Q: The target is a DUF222 domain-containing protein from Gordonia.

Target sequence: MPISPSYFPGRDKRAIVTMSPVLHALGLLTDADLDRVHALIDRAEMASRTAYEAASLTLAAATTVGTKLAADDKVDSVRILKAATDLPSQNAVDAVATSIYETCIIAARDIAFANTGQIAGTLTEQYEQISDEFHTLDLGGVRSDRAAIDAGKVDEFRQFHHLQDSYNALREIHALARDNHLIPTPRMDSEHGEHWKFRLPKDRMQALGADELGRFAEELRRRPYCPTTRDEALAIGAGWGNAA

Starting binder: SEEIKEEVQEKAEEVLDAAEEMVEILKDLLEGGEKNPETWMDLMESKLDLPYVYEELKELKGIGGIDEDILEEIEEKMEEIEELIDEADEMLR

The two are predicted to dock like this:
Amino acid sequence: MPISPSYFPGRDKRAIVTMSPVLHALGLLTDADLDRVHALIDRAEMASRTAYEAASLTLAAATTVGTKLAADDKVDSVRILKAATDLPSQNAVDAVATSIYETCIIAARDIAFANTGQIAGTLTEQYEQISDEFHTLDLGGVRSDRAAIDAGKVDEFRQFHHLQDSYNALREIHALARDNHLIPTPRMDSEHGEHWKFRLPKDRMQALGADELGRFAEELRRRPYCPTTRDEALAIGAGWGNAA
Amino acid sequence: SEEIKEEVQEKAEEVLDAAEEMVEILKDLLEGGEKNPETWMDLMESKLDLPYVYEELKELKGIGGIDEDILEEIEEKMEEIEELIDEADEMLR
């Protein structure tokens, strides 16, 4: 039996809000579509606020009417029913607000997530770009800020830190995409091994060094990636067993 | 069949994680209870999702082949959701 995608509009709204700026930064959501998504989210939130405010106003109006009718010695069941009919139906307001909310979230999801199938490839390309840029750095054996100063390699060592920051930002995006179910990588630790993040196993000999530079160089040597399918990651993990 | 069983188990775990997240948000809102528009919106959004989560748990329970530990979690979560829907309805009104 096929497993259907879940439909959870409140969770979808949170995912859209979290991921829309990330997808825009990755080039997977245009400026115009980001604006459309924001407008739809704002409309959904306005519908919810309207229902909230209507509930408060309906109760206050009902209380006011009840207080006035209680002071009237000619009140009867006809006047009570008439007064109730003149008040807005909270059930109708809630139904309209829910319909607006769900319709807007569905539309926003369709726009925001139109290109999410490209996340894995985009992340992998950006990991490869960071690796290529790191490979072209001529650090001249410099391994610290102090050594960079002494060797006249300050600009190169600053670029290393910039690449580190870019890499860490990509890892954060990678985790957000995983946590919001936009890539094949599972969330569960019991099924999540390093072959979901790297194409190559860790070098236990630490040949590139145990310092900050060496750890970053090792991360890149392992060829960071995001799998496009579960089968891709499983095949990579199986290859690690053969390489042993 | 073994691949389908793994997909159903993974889906069940995904839906249970979503249910727990929604339940935690809702319990925190019901317990902490400041009445402002943001709190109300978070409460409404969690309450809106709960019937969808409940129906997915019910469908997964009906498929069969899910581990007994996971089935127990599904049943417990479905009962918890039923109670929280009632509590949220009272707080919203």
């Amino acid at each position: 039996m096929p497993i259907s995608p879940s439909y959870f509009p409140g969770r979808d709204k949170r995912a859209i809000v979290t991921m829309s700026p990330v997808l825009h930064a990755l080039g997977l959501l245009t400026d115009a579509d980001l604006d459309r998504v924001h407008a739809l989210i704002d409309r959904a939130e306005m519908a919810s606020r309207t229902a909230y405010e209507a509930a408060s106003l309906t109760l206050a109006a009902a209380t006011t009417v009840g207080t006035k009718l209680a002071a009237d010695d000619k009140v009867d069941s006809v006047r009570i029913l008439k007064a109730a009919t003149d008040l807005p139906s909270q059930n109708a307001v809630d139904a309209v607000a829910t319909s607006i909310y769900e319709t807007c979230i569905i539309a926003a999801r369709d726009i925001a997530f139109a290109n999410t199938g490209q996340i894995a490839g985009t992340l992998t390309e950006q990991y490869e770009q960071i690796s290529d840029e790191f490979h072209t750095l001529d650090l001249g054996g410099v391994r610290s800020d102090r050594a960079a100063i002494d060797a006249g390699k300050v600009d190169e060592f600053r670029q290393f830190h910039h690449l580190q920051d870019s890499y860490n930002a990509l890892r954060e995006i990678h985790a957000l995409a995983r946590d919001n179910h936009l890539i094949p990588t599972p969330r569960m630790d019991s099924e999540h091994g390093e072959h979901w993040k790297f194409r190559l196993p860790k070098d236990r000999m630490q040949a590139l060094g145990a310092d900050e530079l060496g750890r970053f160089a090792e991360e890149l040597r392992r060829r960071p990636y995001c799998p496009t399918t579960r089968d891709e990651a499983l095949a990579i993990g199986a290859g690690w067993g053969n390489a042993a | 069949s073994e691949e389908i069983k793994e997909e159903v188990q993974e889906k069940a775990e995904e839906v249970l994680d979503a249910a727990e997240e929604m339940v935690e948000i809702l319990k925190d809102l019901l317990e902490g209870g400041e009445k402002n528009p943001e709190t109300w919106m978070d409460l409404m959004e969690s309450k809106l999702d709960l019937p969808y989560v409940y129906e997915e748990l019910k469908e997964l329970k009906g498929i069969g082949g899910i581990d007994e530990d996971i089935l127990e979690e599904i049943e417990e979560k479905m009962e918890e959701i039923e109670e929280l829907i009632d509590e949220a309805d009272e707080m919203l009104r």

A: All structures and outcomes here are computed predictions, with no experiment behind them.

Q: What do E45F, D49W and Y52H do in the binder's second helix?

A: Predicted binding is weaker, and the binder sits differently. F45 gives up the salt bridge to target K13 and hydrogen bond to Y101. W49 trades hydrogen bonds with the target's G10 and R11 backbone for one with Y7's. H52 loses tyrosine's hold on target Y7, F8, P9 and E102.

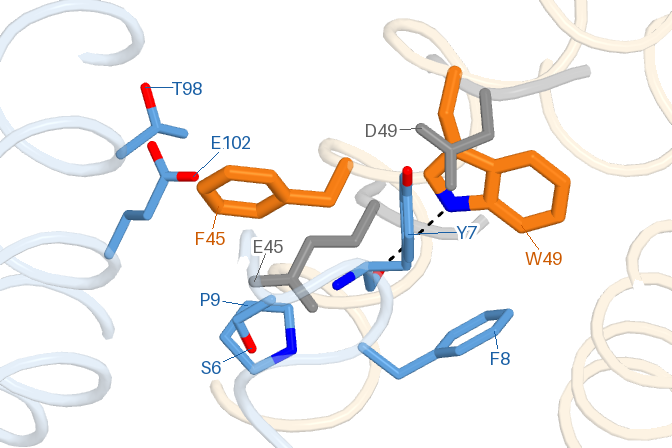
E45F and D49W near target Y7, F8, P9 and E102, old binder overlaid on the new pose, with old side chains gray, new ones orange and target residues blue. Dashes in these pictures mark polar contacts in a single prediction; the text goes by what most predictions agree on, which may be fewer bonds.

Q: What about E7Q in the first helix, with L43H in the second?

A: The modelled interaction gets much weaker, with no reliable placement. Binder E7 only grazes target I3 and L43 has no lasting contact, so the interface offers little explanation.

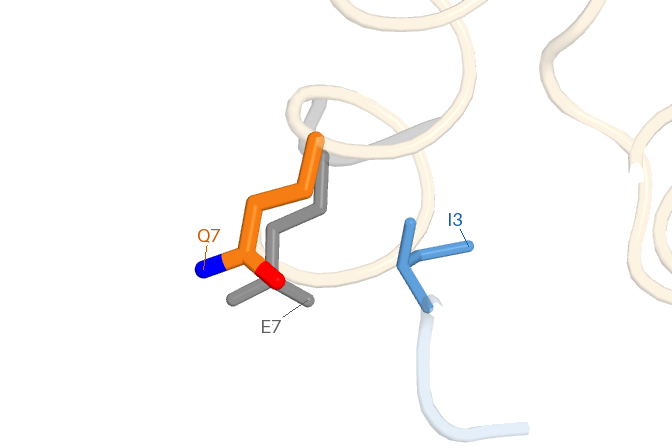
E7Q beside target I3, overlaid on the reference pose.

Q: And E14L and M22Q in the first helix, with K35F in the loop?

A: They are expected to hurt badly, leaving the pose uncertain. In the reference, binder M22 rests against target F8 and R11, where polar glutamine may fit less well. But E14 merely brushes target R11 and K35 makes no stable contact, and their effects cannot be separated from M22Q's.

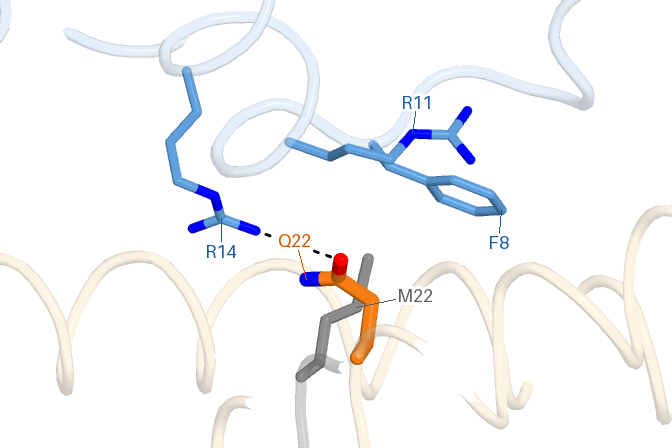
M22Q near target F8, R11 and R14.

Q: How do M22F, E45N and Y52R fare?

A: Predicted binding is far weaker, without a dependable pose. Asparagine lacks the charge that pairs binder E45 with target K13, arginine removes the ring lying against target Y7, F8 and P9, and phenylalanine is stiffer than methionine. Any could contribute.

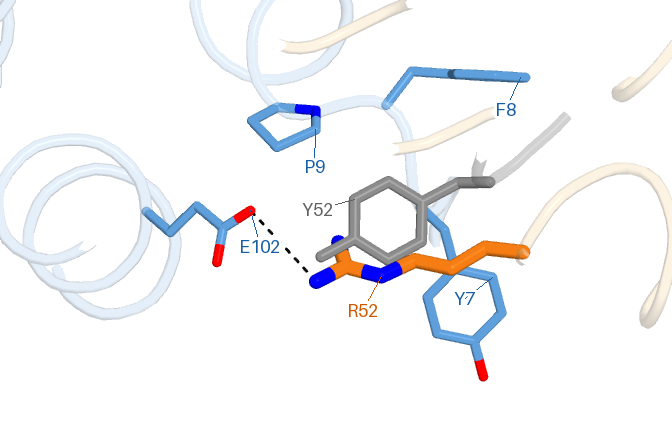
Y52R near target Y7, F8, P9 and E102.

Q: What happens with M44E, L48K and D49N?

A: The modelled interaction weakens sharply, and no clear pose emerges. Charges replace binder M44, against target S48, and L48, against target P9, Y101 and E102. Burying them is probably costly. Asparagine also drops D49's negative charge, which suits backbone NH groups.

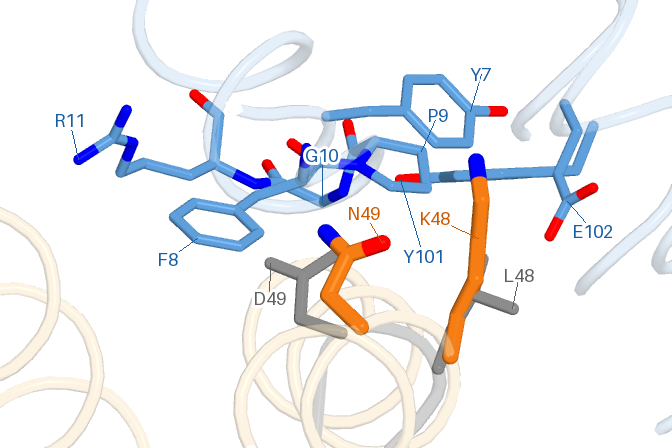
D49N and L48K near target P9, G10, R11 and Y101, overlaid on the reference pose.

Q: And L43H with E45D?

A: This pair is expected to hurt greatly; the placement becomes unreliable. Aspartate keeps the charge but has less reach toward target K13 and Y101. Still, L43H has already appeared in a poor variant, so the shortening may not be responsible.

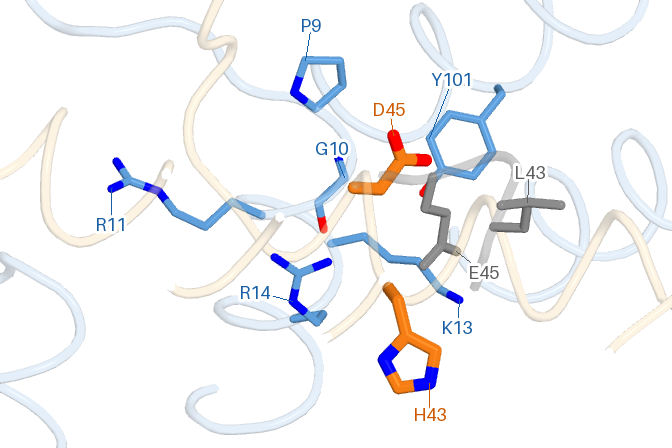
E45D and L43H with target K13, R14 and Y101, overlaid on the reference pose.

Q: What about E10D in the first helix and N36Q in the loop?

A: Predicted binding is about unchanged. Binder residue 10 switches its salt bridge from target R230 to R187, perhaps an even trade. Q36 loses a faint touch on target Y52, and binder D49 stops contacting P9. The starting design remains the reference.

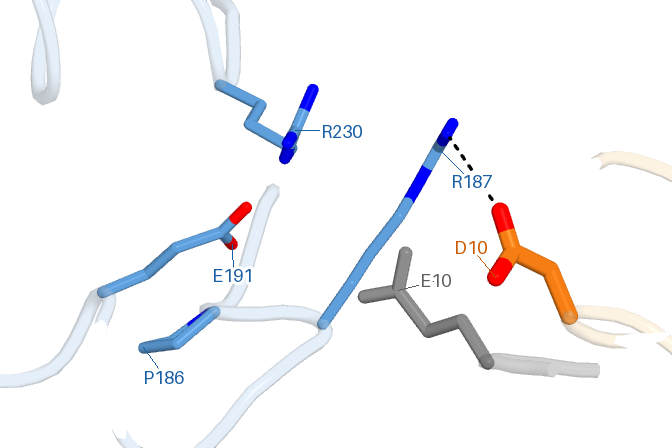
E10D near target R187 and R230.

Q: How does the variant with E21A, N36F and D49E do?

A: Its modelled interaction is much weaker, with no trustworthy pose. Binder E21 and N36 hardly reach the target, making D49E the natural suspect: an extra carbon could misplace the carboxylate at the target's G10 and R11 backbone.

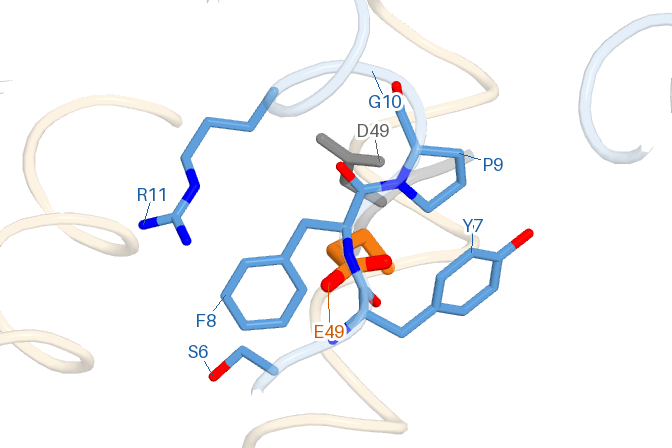
D49E near target G10 and R11, overlaid on the reference pose.

Q: And E45L, Y52E and V53L?

A: Predicted binding drops steeply, and the pose is unresolved. Leucine at binder 45 cannot make glutamate's polar bonds, while E52 would replace a ring with a negative charge near target E102. V53L adds bulk beside target F8.

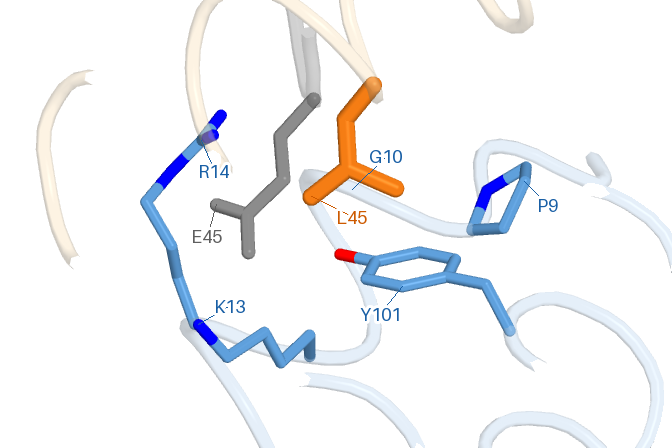
E45L near target K13 and Y101, overlaid on the reference pose.

Q: What do E21R and D49S do?

A: They are expected to hurt severely, with no convincing placement. Serine is short and uncharged, probably a poor substitute at the target's G10 and R11 backbone. Binder R21 might also repel target R11.

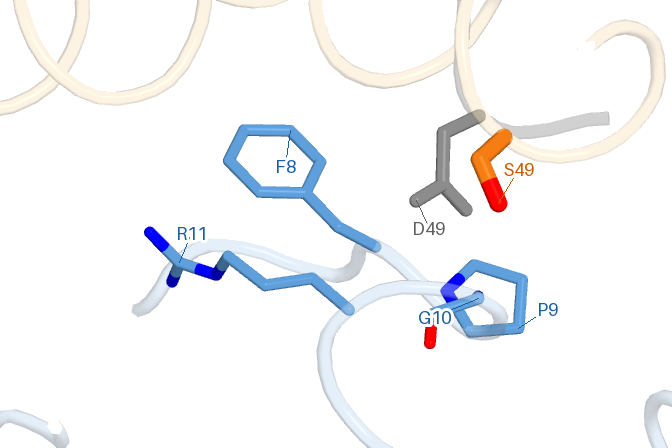
D49S near target G10 and R11, overlaid on the reference pose.

Q: What about W40R, Y52W and V53G in the second helix?

A: The modelled interaction gets stronger, and this becomes the reference. Binder R40 gives up tryptophan's contact with target A51 but adds a hydrogen bond to target Y52. Binder W52 lies against target Y7 and P9 and still hydrogen bonds to E102. G53 scarcely meets target F8, though it may make room for the larger ring. Binder E14 also gains a hydrogen bond to target S6 as K11 loses one. No single substitution can be credited.

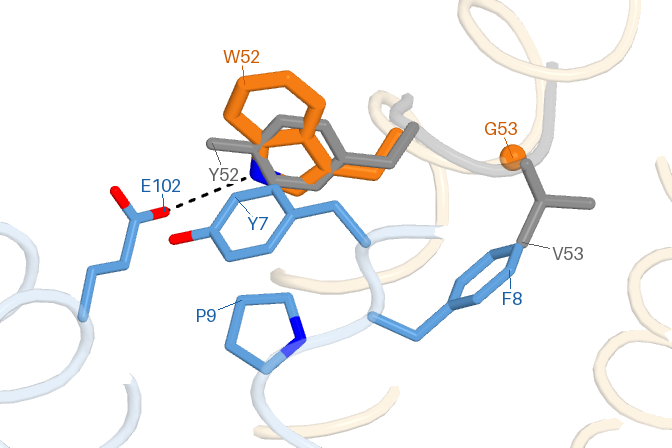
Y52W and V53G near target Y7, F8, P9 and E102.

Q: On that background, what do L43H, E45D and L48I do?

A: Predicted binding stays roughly level, so none is kept. Binder D45 retains its bonds to target K13 and Y101 but lacks the salt bridge to R14 that E45 makes in this reference. I48 stays on target P9 and Y101, binder E10 lets go of R230, and H43 skims target Y52. L43H and E45D are thus tolerated in this company.

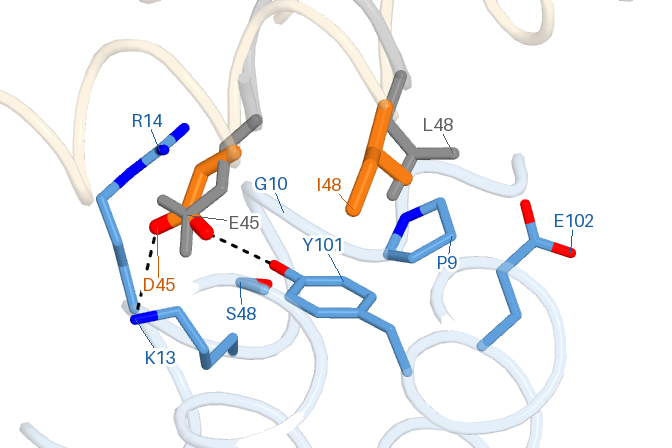
E45D and L48I near target P9, K13, R14 and Y101.

Q: And A18V in the first helix, with L43H?

A: The modelled interaction is far weaker, and no reliable pose remains. Valine adds bulk where binder A18 meets target F8 and R11, but the contacts cannot show whether that or the histidine is responsible.

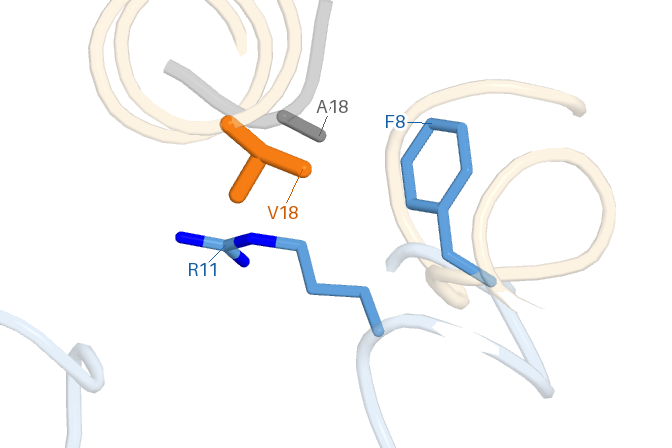
A18V beside target F8 and R11, overlaid on the reference pose.

Q: What about E7Q, A18V and P51K?

A: These are expected to hurt. Binder V18 keeps alanine's partners, target F8 and R11, while Q7 only brushes target M1 and K51 has no persistent contact. Binder E10 loses its salt bridge to target R230, but so does the level variant with L48I, so the cause is unclear.

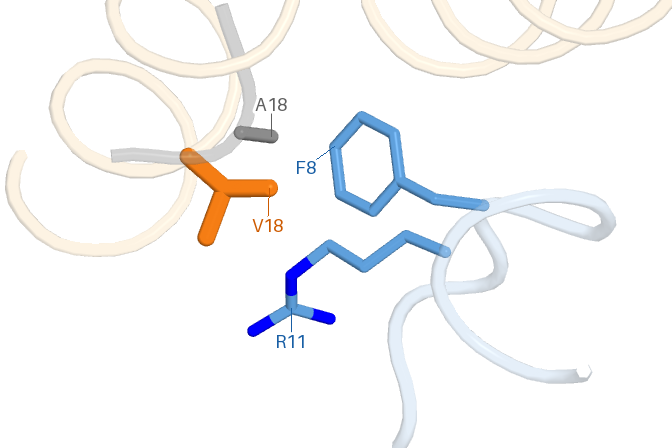
A18V beside target F8 and R11.

Q: And A18V with L48I?

A: Predicted binding is stronger, making this the reference. Both keep their partners: target F8 and R11 for V18, and P9, Y101 and E102 for I48. Binder W52 gains packing against target E102 and I106, and K11 regains its hydrogen bond to S6, although E14 leaves S6 and E21 loses a salt bridge to R11. The branched side chains may improve the fit together; neither brings a net gain in its other combinations.

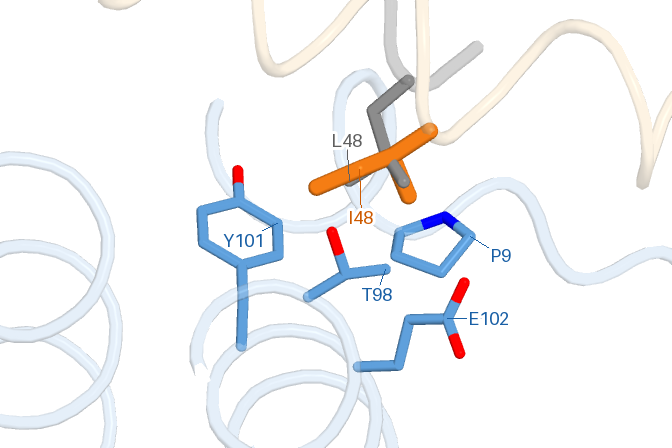
L48I near target P9, T98, Y101 and E102.

Q: What happens with K11Q, I48R and D49V?

A: The modelled interaction weakens greatly, and the binder shifts. Q11, in the first helix, loses lysine's contacts with target I3, S4 and S6. V49 touches target F8 but cannot accept the backbone hydrogen bonds. R48 finds a salt bridge to target E102 and a hydrogen bond to Y7's backbone, evidently too little compensation.

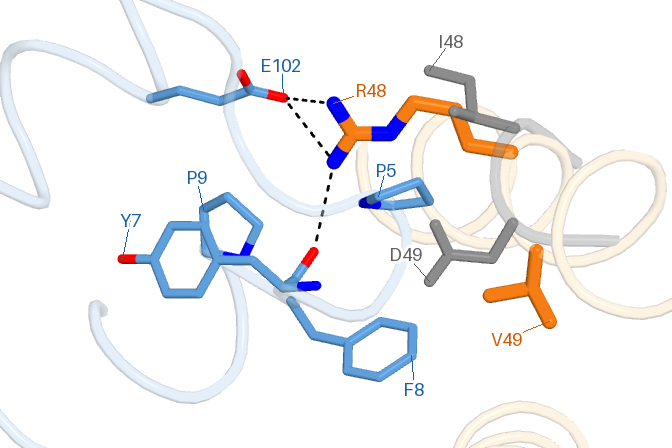
I48R and D49V near target Y7, F8 and E102, old binder overlaid on the new pose.

Q: And E21D, M44F and D49P?

A: Predicted binding is much weaker, with the pose in doubt. Proline removes the binder's carboxylate at 49 and may distort the helix. Shortening binder E21 could break its salt bridge to target R14, and F44 may crowd target S48 and A97.

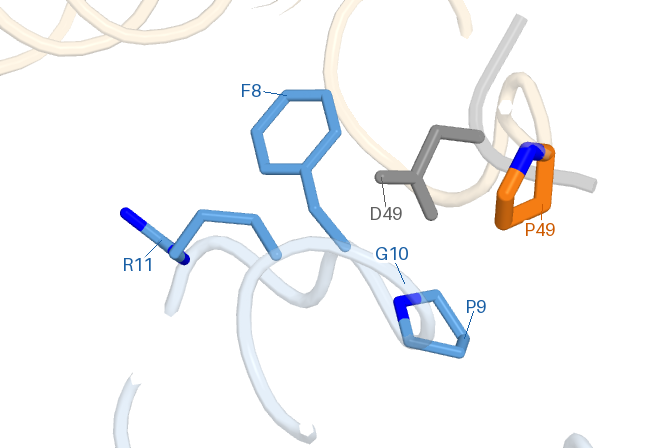
D49P near target G10 and R11, overlaid on the reference pose.

Q: Which design is best overall?

A: The one carrying A18V, W40R, L48I, Y52W and V53G. Its predicted binding is far stronger than the start's, with a confidently modelled interface.

Final binder: SEEIKEEVQEKAEEVLDVAEEMVEILKDLLEGGEKNPETRMDLMESKIDLPWGYEELKELKGIGGIDEDILEEIEEKMEEIEELIDEADEMLR

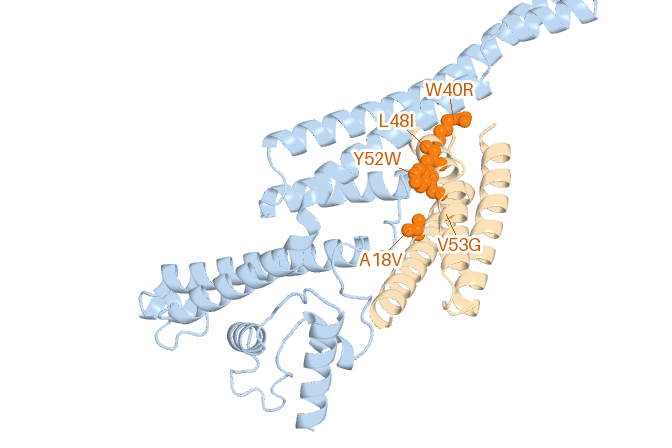
The final complex, target pale blue and binder pale orange, with substituted side chains as orange spheres.

Q: What does this target want from a binder?

A: The predictions favor aspartate at binder 49, bonding to the target's G10 and R11 backbone, and an acid at 45 facing K13 and Y101. Every variant replacing D49 fares worse, though always with other substitutions present.

Around target Y7, F8, P9 and Y101, they favor nonpolar packing: valine at binder 18 paired with isoleucine at 48, and tryptophan at 52, which arrives with R40 and G53. Binder M41 and M44 cover target S48, K11 holds the target's N-terminal loop, and first-helix glutamates meet R11, R14 and R230.

They argue against charges at binder 44, 48 or 52 and against losing the acid at 45 or 49, with the caution that a substitution's predicted effect can depend heavily on its companions.